# Designing a minibinder for a bacterial Smr domain-containing protein

Our target is a bacterial Smr domain-containing protein.

Target sequence: MKLKLDLHDIFNKGHEIDKALRGIIDEAVQKKAATVEIIPGKGSGQLKKKVIRFLEQKDIKQLYHRIEKDGDNWGRLFVHFRHDAPTGRRGRGR

Starting minibinder: SKKQEEEDRKFERKAKHALKMAREMLEEEDDSIIIAMFLIEDLEKLRRRAKKGSGKVKKYIPEIERRIKKLKKYLKKLRKKAAQ

Every structure and every conclusion about binding here comes from computational prediction, not measurement.

## Candidate 1

We modify the binder through Ser54Gly + Val57Leu + Pro62Lys, and its predicted affinity holds about steady. These positions lie in a loop and in helix 3, and none makes lasting contact with the target before or after. The starting design remains our reference, the best so far.

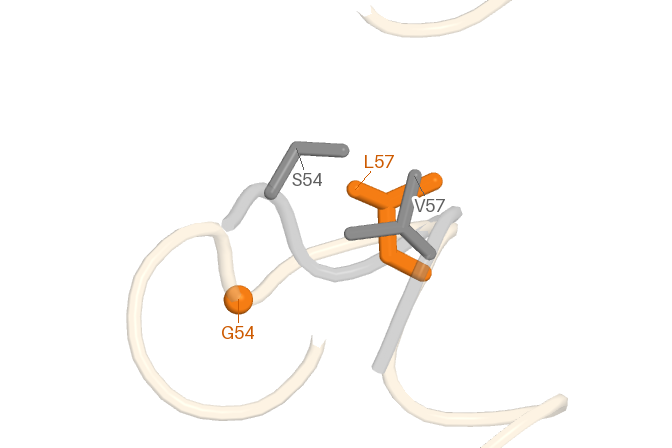
Ser54Gly and Val57Leu, with the old binder laid onto the new pose, old side chains gray and new ones orange; target residues, blue in these close-ups, are too distant to appear. Each close-up shows one of several predicted models, with close polar atoms joined by dashes; only those that persist from model to model count as bonds in the text.

## Candidate 2

If we introduce Lys14Asp + Ile34Tyr + Leu46Phe, the predicted verdict is improvement. On helix 2, Tyr34 keeps the backbone hydrogen bond to target Glu56 and packs against Ile67, where isoleucine met Ile52. Asp14 only grazes target Asp72, as lysine did, and Phe46 finds no steady partner. Elsewhere, binder Phe38 reaches Ile67, and binder Arg49 forms a salt bridge with Asp72. The aromatic ring plausibly helps, though we cannot apportion credit. This becomes the reference.

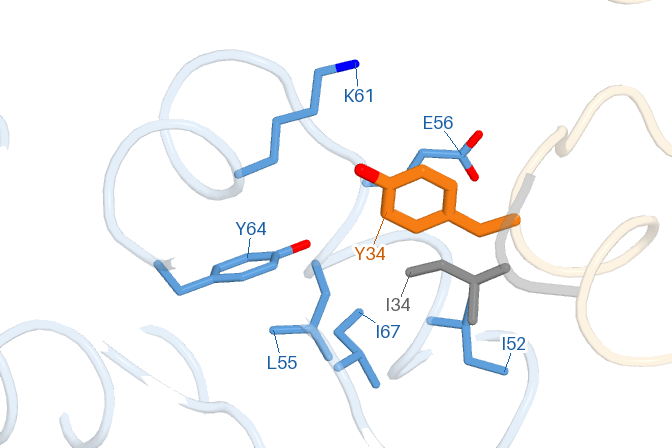
Ile34Tyr beside target Ile52, Glu56 and Ile67.

## Candidate 3

The outcome of Glu24Asp + Phe38Pro is a large predicted loss, with no reliable pose. In the reference, Glu24 on helix 1 pairs with target Lys49, while Phe38 on helix 2 nestles among target Ile52, Ile67, Lys69 and Trp74. Proline removes that ring and tends to break helices, so it is the likelier culprit, although the shorter aspartate may contribute.

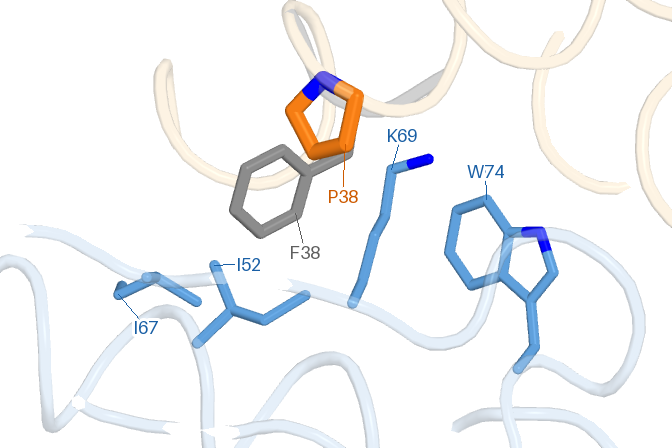
Phe38Pro, laid onto the earlier pose, among target Ile52, Ile67, Lys69 and Trp74.

## Candidate 4

With His17Thr + Asp30Phe + Lys45Leu, predicted affinity falls sharply, and the binder cannot be placed with confidence. His17 only brushes the target, and Lys45 sits near a like charge, target Lys69. The loop residue Asp30, however, has a salt bridge to target Arg53 that phenylalanine cannot make. That is a reasonable suspect, but it is not tested alone.

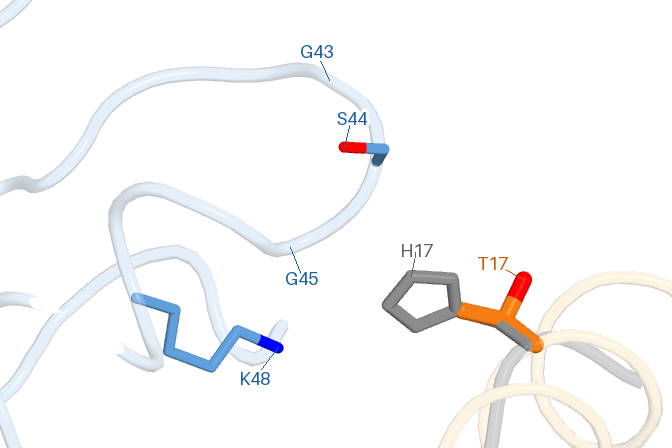
His17Thr, laid onto the earlier pose, near target Gly43, Ser44 and Lys48.

## Candidate 5

Introduce Tyr34Lys alone, and the computed verdict is impairment. Lysine packs on target Ile52 but gives up tyrosine's contacts with Glu56 and Ile67, and neighboring binder Ile33 loses its backbone hydrogen bond to Glu56. Small gains along helix 1 do not compensate. We can infer that a broad ring suits this spot better than a flexible, charged chain.

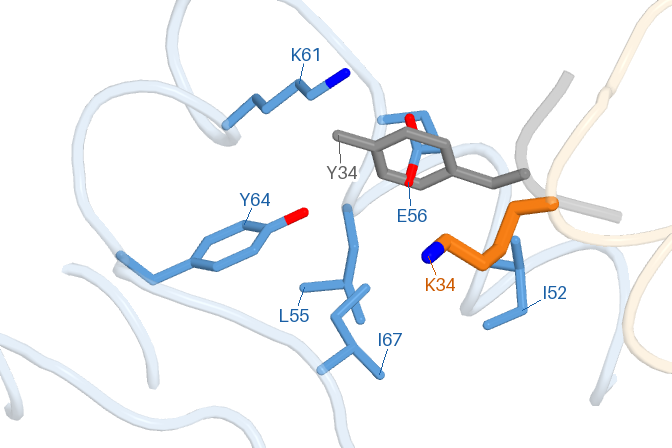
Tyr34Lys beside target Ile52, Glu56 and Ile67.

## Candidate 6

For Glu41Tyr + Asp42Glu, the modelled result is a severe loss, leaving no trustworthy complex. Both original acids on helix 2 form salt bridges with target Lys69, and Asp42 also hydrogen-bonds to target Trp74. Tyrosine removes a charge while glutamate lengthens its neighbor, so lost pairing, crowding or both could be responsible.

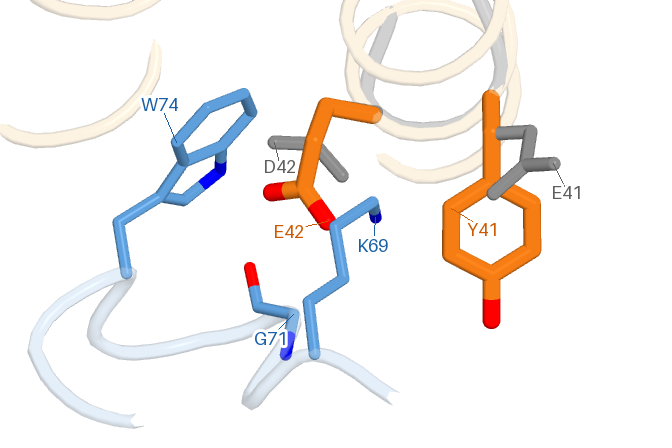
Glu41Tyr and Asp42Glu, laid onto the earlier pose, near target Lys69 and Trp74.

## Candidate 7

We alter helix 1 through His17Thr + Met21Gln, and predicted affinity falls. Thr17 picks up packing on target Asn73. But where Met21 rests against target Lys49 and Trp74, Gln21 merely skims Gly45. A polar amide is probably a poor substitute for methionine's nonpolar chain here, though the two mutations are not separated.

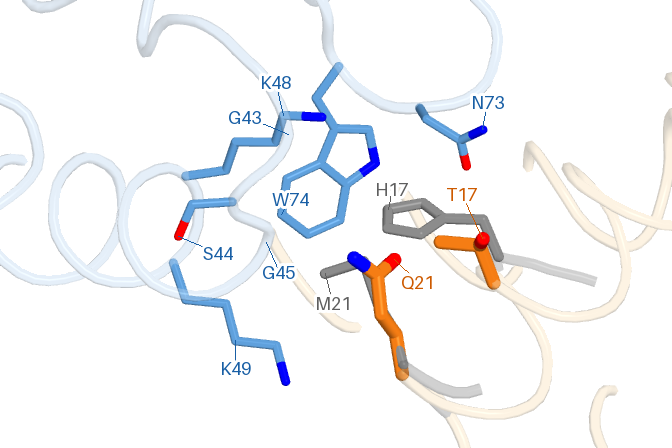
Met21Gln and His17Thr near target Gly45, Lys49, Asn73 and Trp74.

## Candidate 8

If we make Asp31Glu + Tyr34Thr + Pro62Lys, binding is predicted to weaken. Positions 31 and 62 stay clear of the target. Thr34 packs on target Ile52 and hydrogen-bonds to Glu56, yet misses Ile67. Binder Ile33 and Asp42 lose their hydrogen bonds to Glu56 and Trp74, despite gains on helix 1. Again, the evidence leans toward tyrosine at 34.

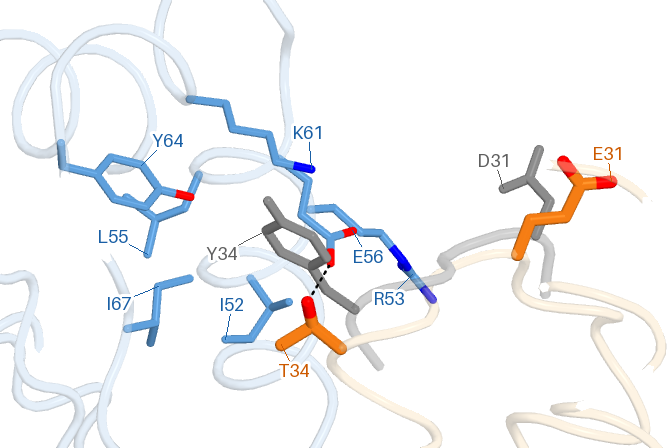
Tyr34Thr and Asp31Glu near target Ile52, Arg53, Glu56 and Ile67.

## Candidate 9

The outcome of Asp42Ser is a predicted improvement. Serine surrenders the salt bridge to target Lys69 but keeps the hydrogen bond to Trp74. Meanwhile, binder Lys45 no longer sits close to Lys69, and binder His17 gains a hydrogen bond to target Lys48. Perhaps a small, neutral side chain lets the helices settle more comfortably. Notice that a salt bridge can be expendable. This is our new reference.

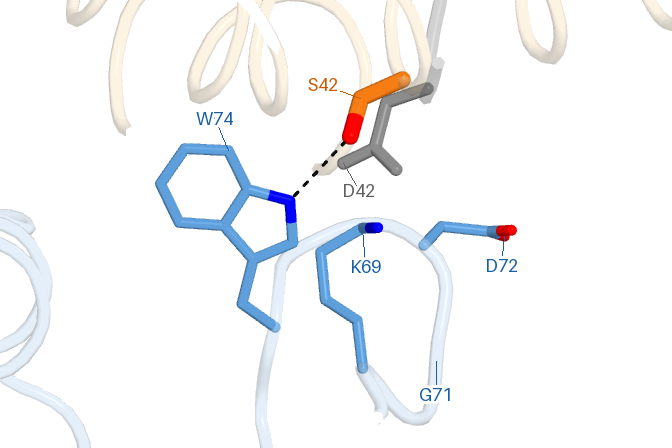
Ala-sized serine replaces aspartate in Asp42Ser, near target Lys69, Asp72 and Trp74.

## Candidate 10

Through Ala18Asn + Glu41Ser + Ile64Met, predicted affinity drops steeply, and no convincing pose emerges. Ala18 lightly touches target Asn73, and Ile64 on helix 3 lies off the interface. Serine at 41 removes the remaining salt bridge to target Lys69, which may matter, but any of these mutations could contribute.

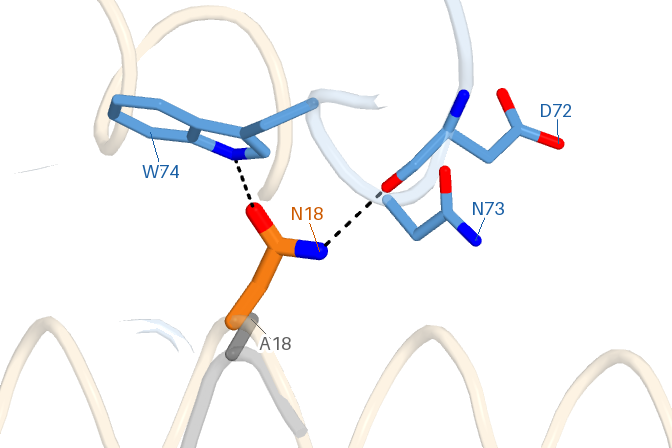
Ala18Asn near target Asp72, Asn73 and Trp74.

## Candidate 11

Put in Asp14Ser + Phe38Val, and the predicted verdict is heavy impairment, without a dependable pose. Serine removes an acid lying near target Asp72, which seems chemically harmless. Valine, though, is probably too short to span target Ile52, Ile67, Lys69 and Trp74 as Phe38 does, and its branching suits helices poorly.

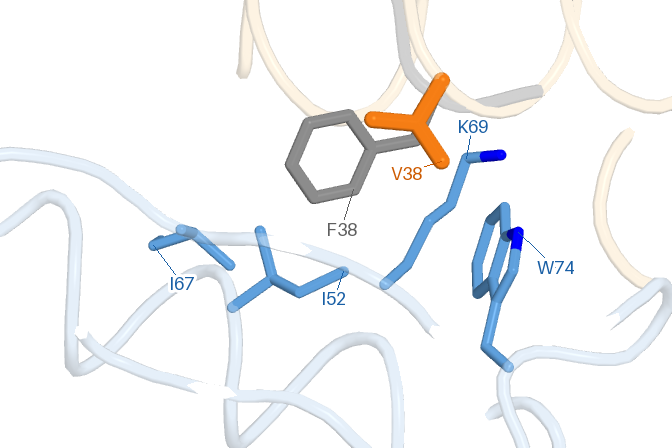
Phe38Val among target Ile52, Ile67, Lys69 and Trp74.

## Candidate 12

The computed outcome of Ala18Thr + Glu24Val + Phe46Tyr is a large loss, with the placement unresolved. In the reference, Glu24 hydrogen-bonds to target Gln46 and pairs with target Lys49; valine can do neither. Threonine also adds bulk beside target Asn73, and tyrosine adds a hydroxyl to a ring now packing on Asp72. We cannot separate these effects.

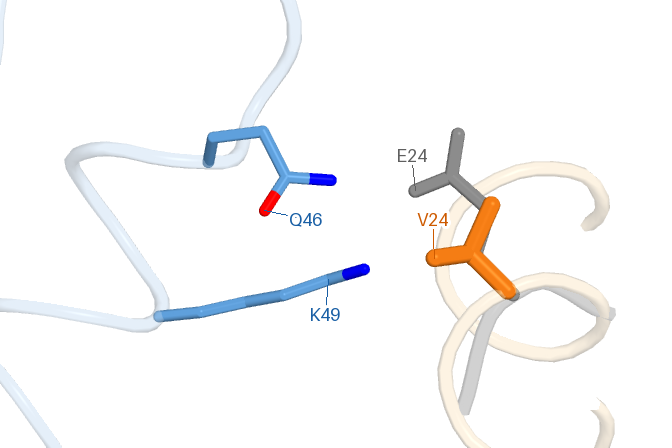
Glu24Val, laid onto the earlier pose, near target Gln46 and Lys49.

## Candidate 13

We modify the binder through Ala18Asn + Lys45Gln, and predicted affinity falls a long way. Asn18 gains a hydrogen bond to target Trp74, and Gln45 grazes Asp72. However, binder His17 and Ile33 lose their hydrogen bonds to target Lys48 and Glu56. The larger residue at 18 may shift the binder, though these contacts hardly explain so large a drop.

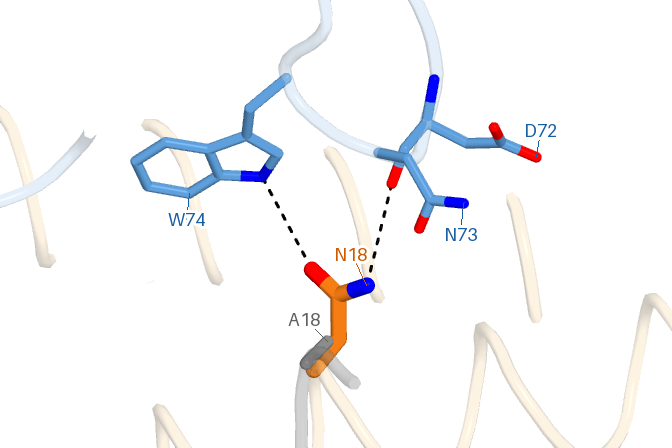
Ala18Asn beside target Asp72, Asn73 and Trp74.

## Candidate 14

If Glu28Asp + Phe38Leu + Ser42Lys goes in, we expect much weaker binding, and the model offers no credible pose. Glu28 is peripheral, just brushing target Gln46 and Lys49. Leucine stays hydrophobic but lacks Phe38's flat face, while lysine replaces Ser42, the partner of target Trp74, with a positive charge near target Lys69. Either change could be costly.

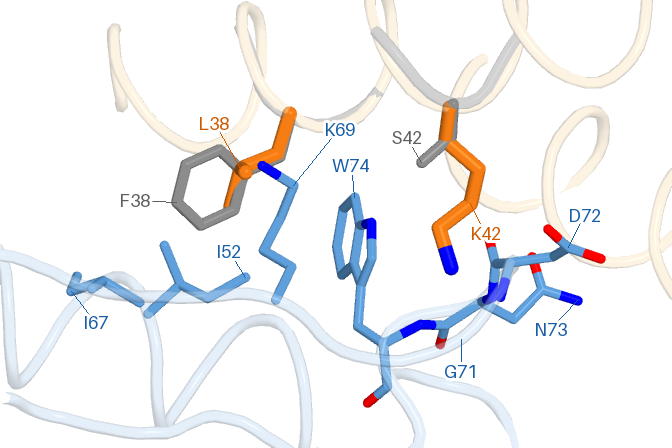
Phe38Leu and Ser42Lys, laid onto the earlier pose, near target Ile52, Ile67, Lys69 and Trp74.

## Candidate 15

The outcome of Lys20Arg + Tyr74His is a predicted gain. Arg20 on helix 1 only skirts target Ser44, as lysine did, and the binder's position 74 on helix 3 makes no steady contact either way. The contacts do not explain this result, but both mutations enter the reference.

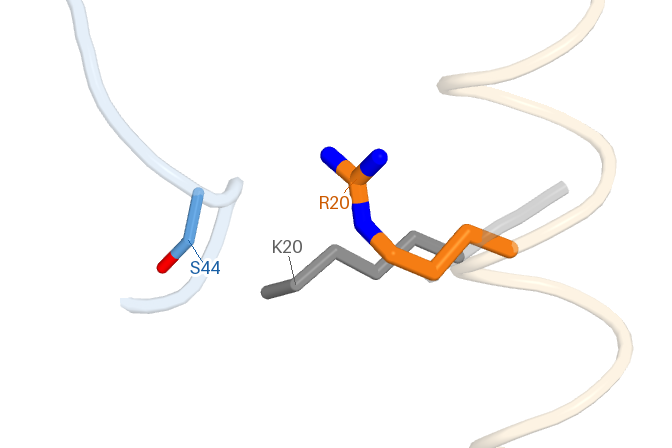
Lys20Arg near target Ser44.

## Candidate 16

With Ala18Asn + Glu41Ser, modelled affinity falls. Asn18 hydrogen-bonds to target Trp74 and the backbone of Asp72. Ser41 loses the salt bridge to target Lys69, and binder Ser42 switches its hydrogen bond from Trp74 to Lys69. New hydrogen bonds, then, do not guarantee a gain: every candidate with Asn18 fares worse, although always alongside other mutations.

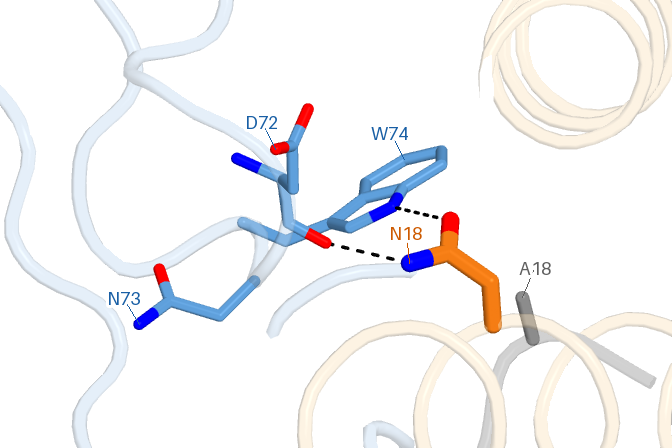
Ala18Asn next to target Asp72, Asn73 and Trp74.

## Candidate 17

If we introduce Asp14Ser + His17Gln, the predicted verdict is improvement. Ser14 replaces a like-charge encounter with target Asp72 by a hydrogen bond and packing. Gln17 hydrogen-bonds to target Lys48, Asn73 and the backbone of Gly43, where histidine packed on Ser44 and Asn73. Binder Phe46 also reaches Asn73, though Ser42 lets go of Trp74. Neutral, polar side chains seem to suit these target loops, and the pair joins the reference.

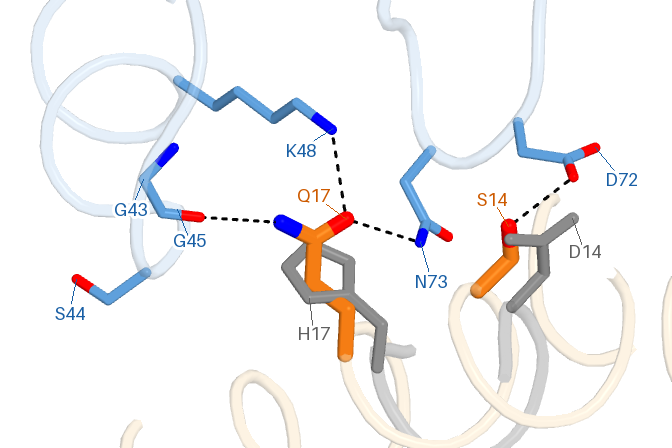
His17Gln and Asp14Ser near target Gly43, Lys48, Asp72 and Asn73.

## Candidate 18

The outcome of Phe38Trp is a large predicted loss. Tryptophan retains phenylalanine's partners, adds packing on target Leu77 and hydrogen-bonds to Glu56. But binder Ser32 and Ile33 lose their hydrogen bonds to Glu56, and Tyr34 loses the packing it has by now gained on Ile52. The bigger ring probably pries the start of helix 2 away, so we keep phenylalanine.

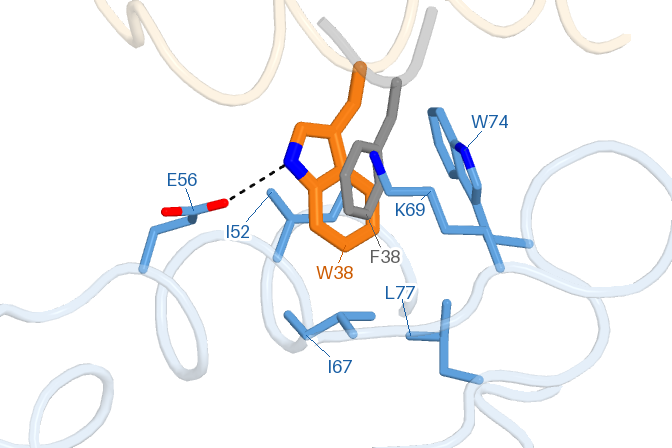
Phe38Trp among target Ile52, Glu56, Ile67, Lys69, Trp74 and Leu77.

## What this target wants

Our best design is candidate 17, with a confidently modelled interface and far better predicted binding than the start. It carries Lys14Ser + His17Gln + Lys20Arg + Ile34Tyr + Asp42Ser + Leu46Phe + Tyr74His.

Final sequence: SKKQEEEDRKFERSAKQALRMAREMLEEEDDSIYIAMFLIESLEKFRRRAKKGSGKVKKYIPEIERRIKKLKKHLKKLRKKAAQ

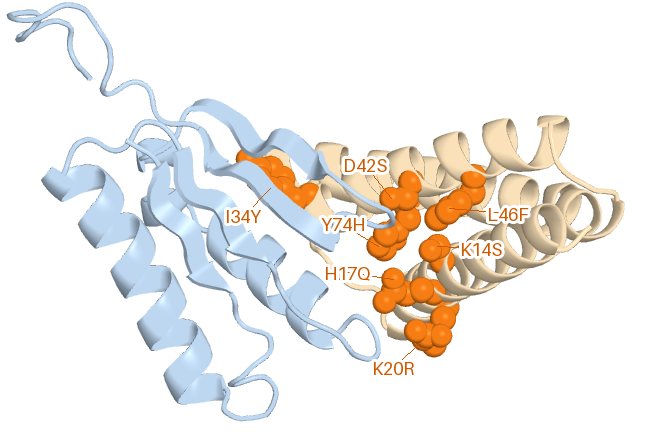
The final complex, target pale blue and binder pale orange, with side chains that differ from the start as orange spheres.

The predictions favor a hydrophobic center built around binder Phe38, against target Ile52, Ile67, Lys69 and Trp74. Tyr34 extends it toward Glu56, while binder Met21, Ile35 and Leu39 supply nonpolar packing around target Lys49, Ile52 and Trp74. Binder Ser32 and the backbone at 33 and 34 hold target Glu56 through hydrogen bonds.

Around that center, they favor complementary charges: binder Glu24, Asp30, Glu41 and Arg49 opposite target Lys49, Arg53, Lys69 and Asp72, respectively, although none is tested alone. Near the target's loops, they favor neutral, polar residues: serine at binder positions 14 and 42, and glutamine at 17.

They argue against tryptophan at 38 and lysine at 34. More tentatively, because those mutations come in groups, they discourage smaller residues at 38, a polar residue at 21, anything larger than alanine at 18, and long side chains at 42. Above all, they disfavor new contacts that come at the expense of the backbone hydrogen bonds to target Glu56.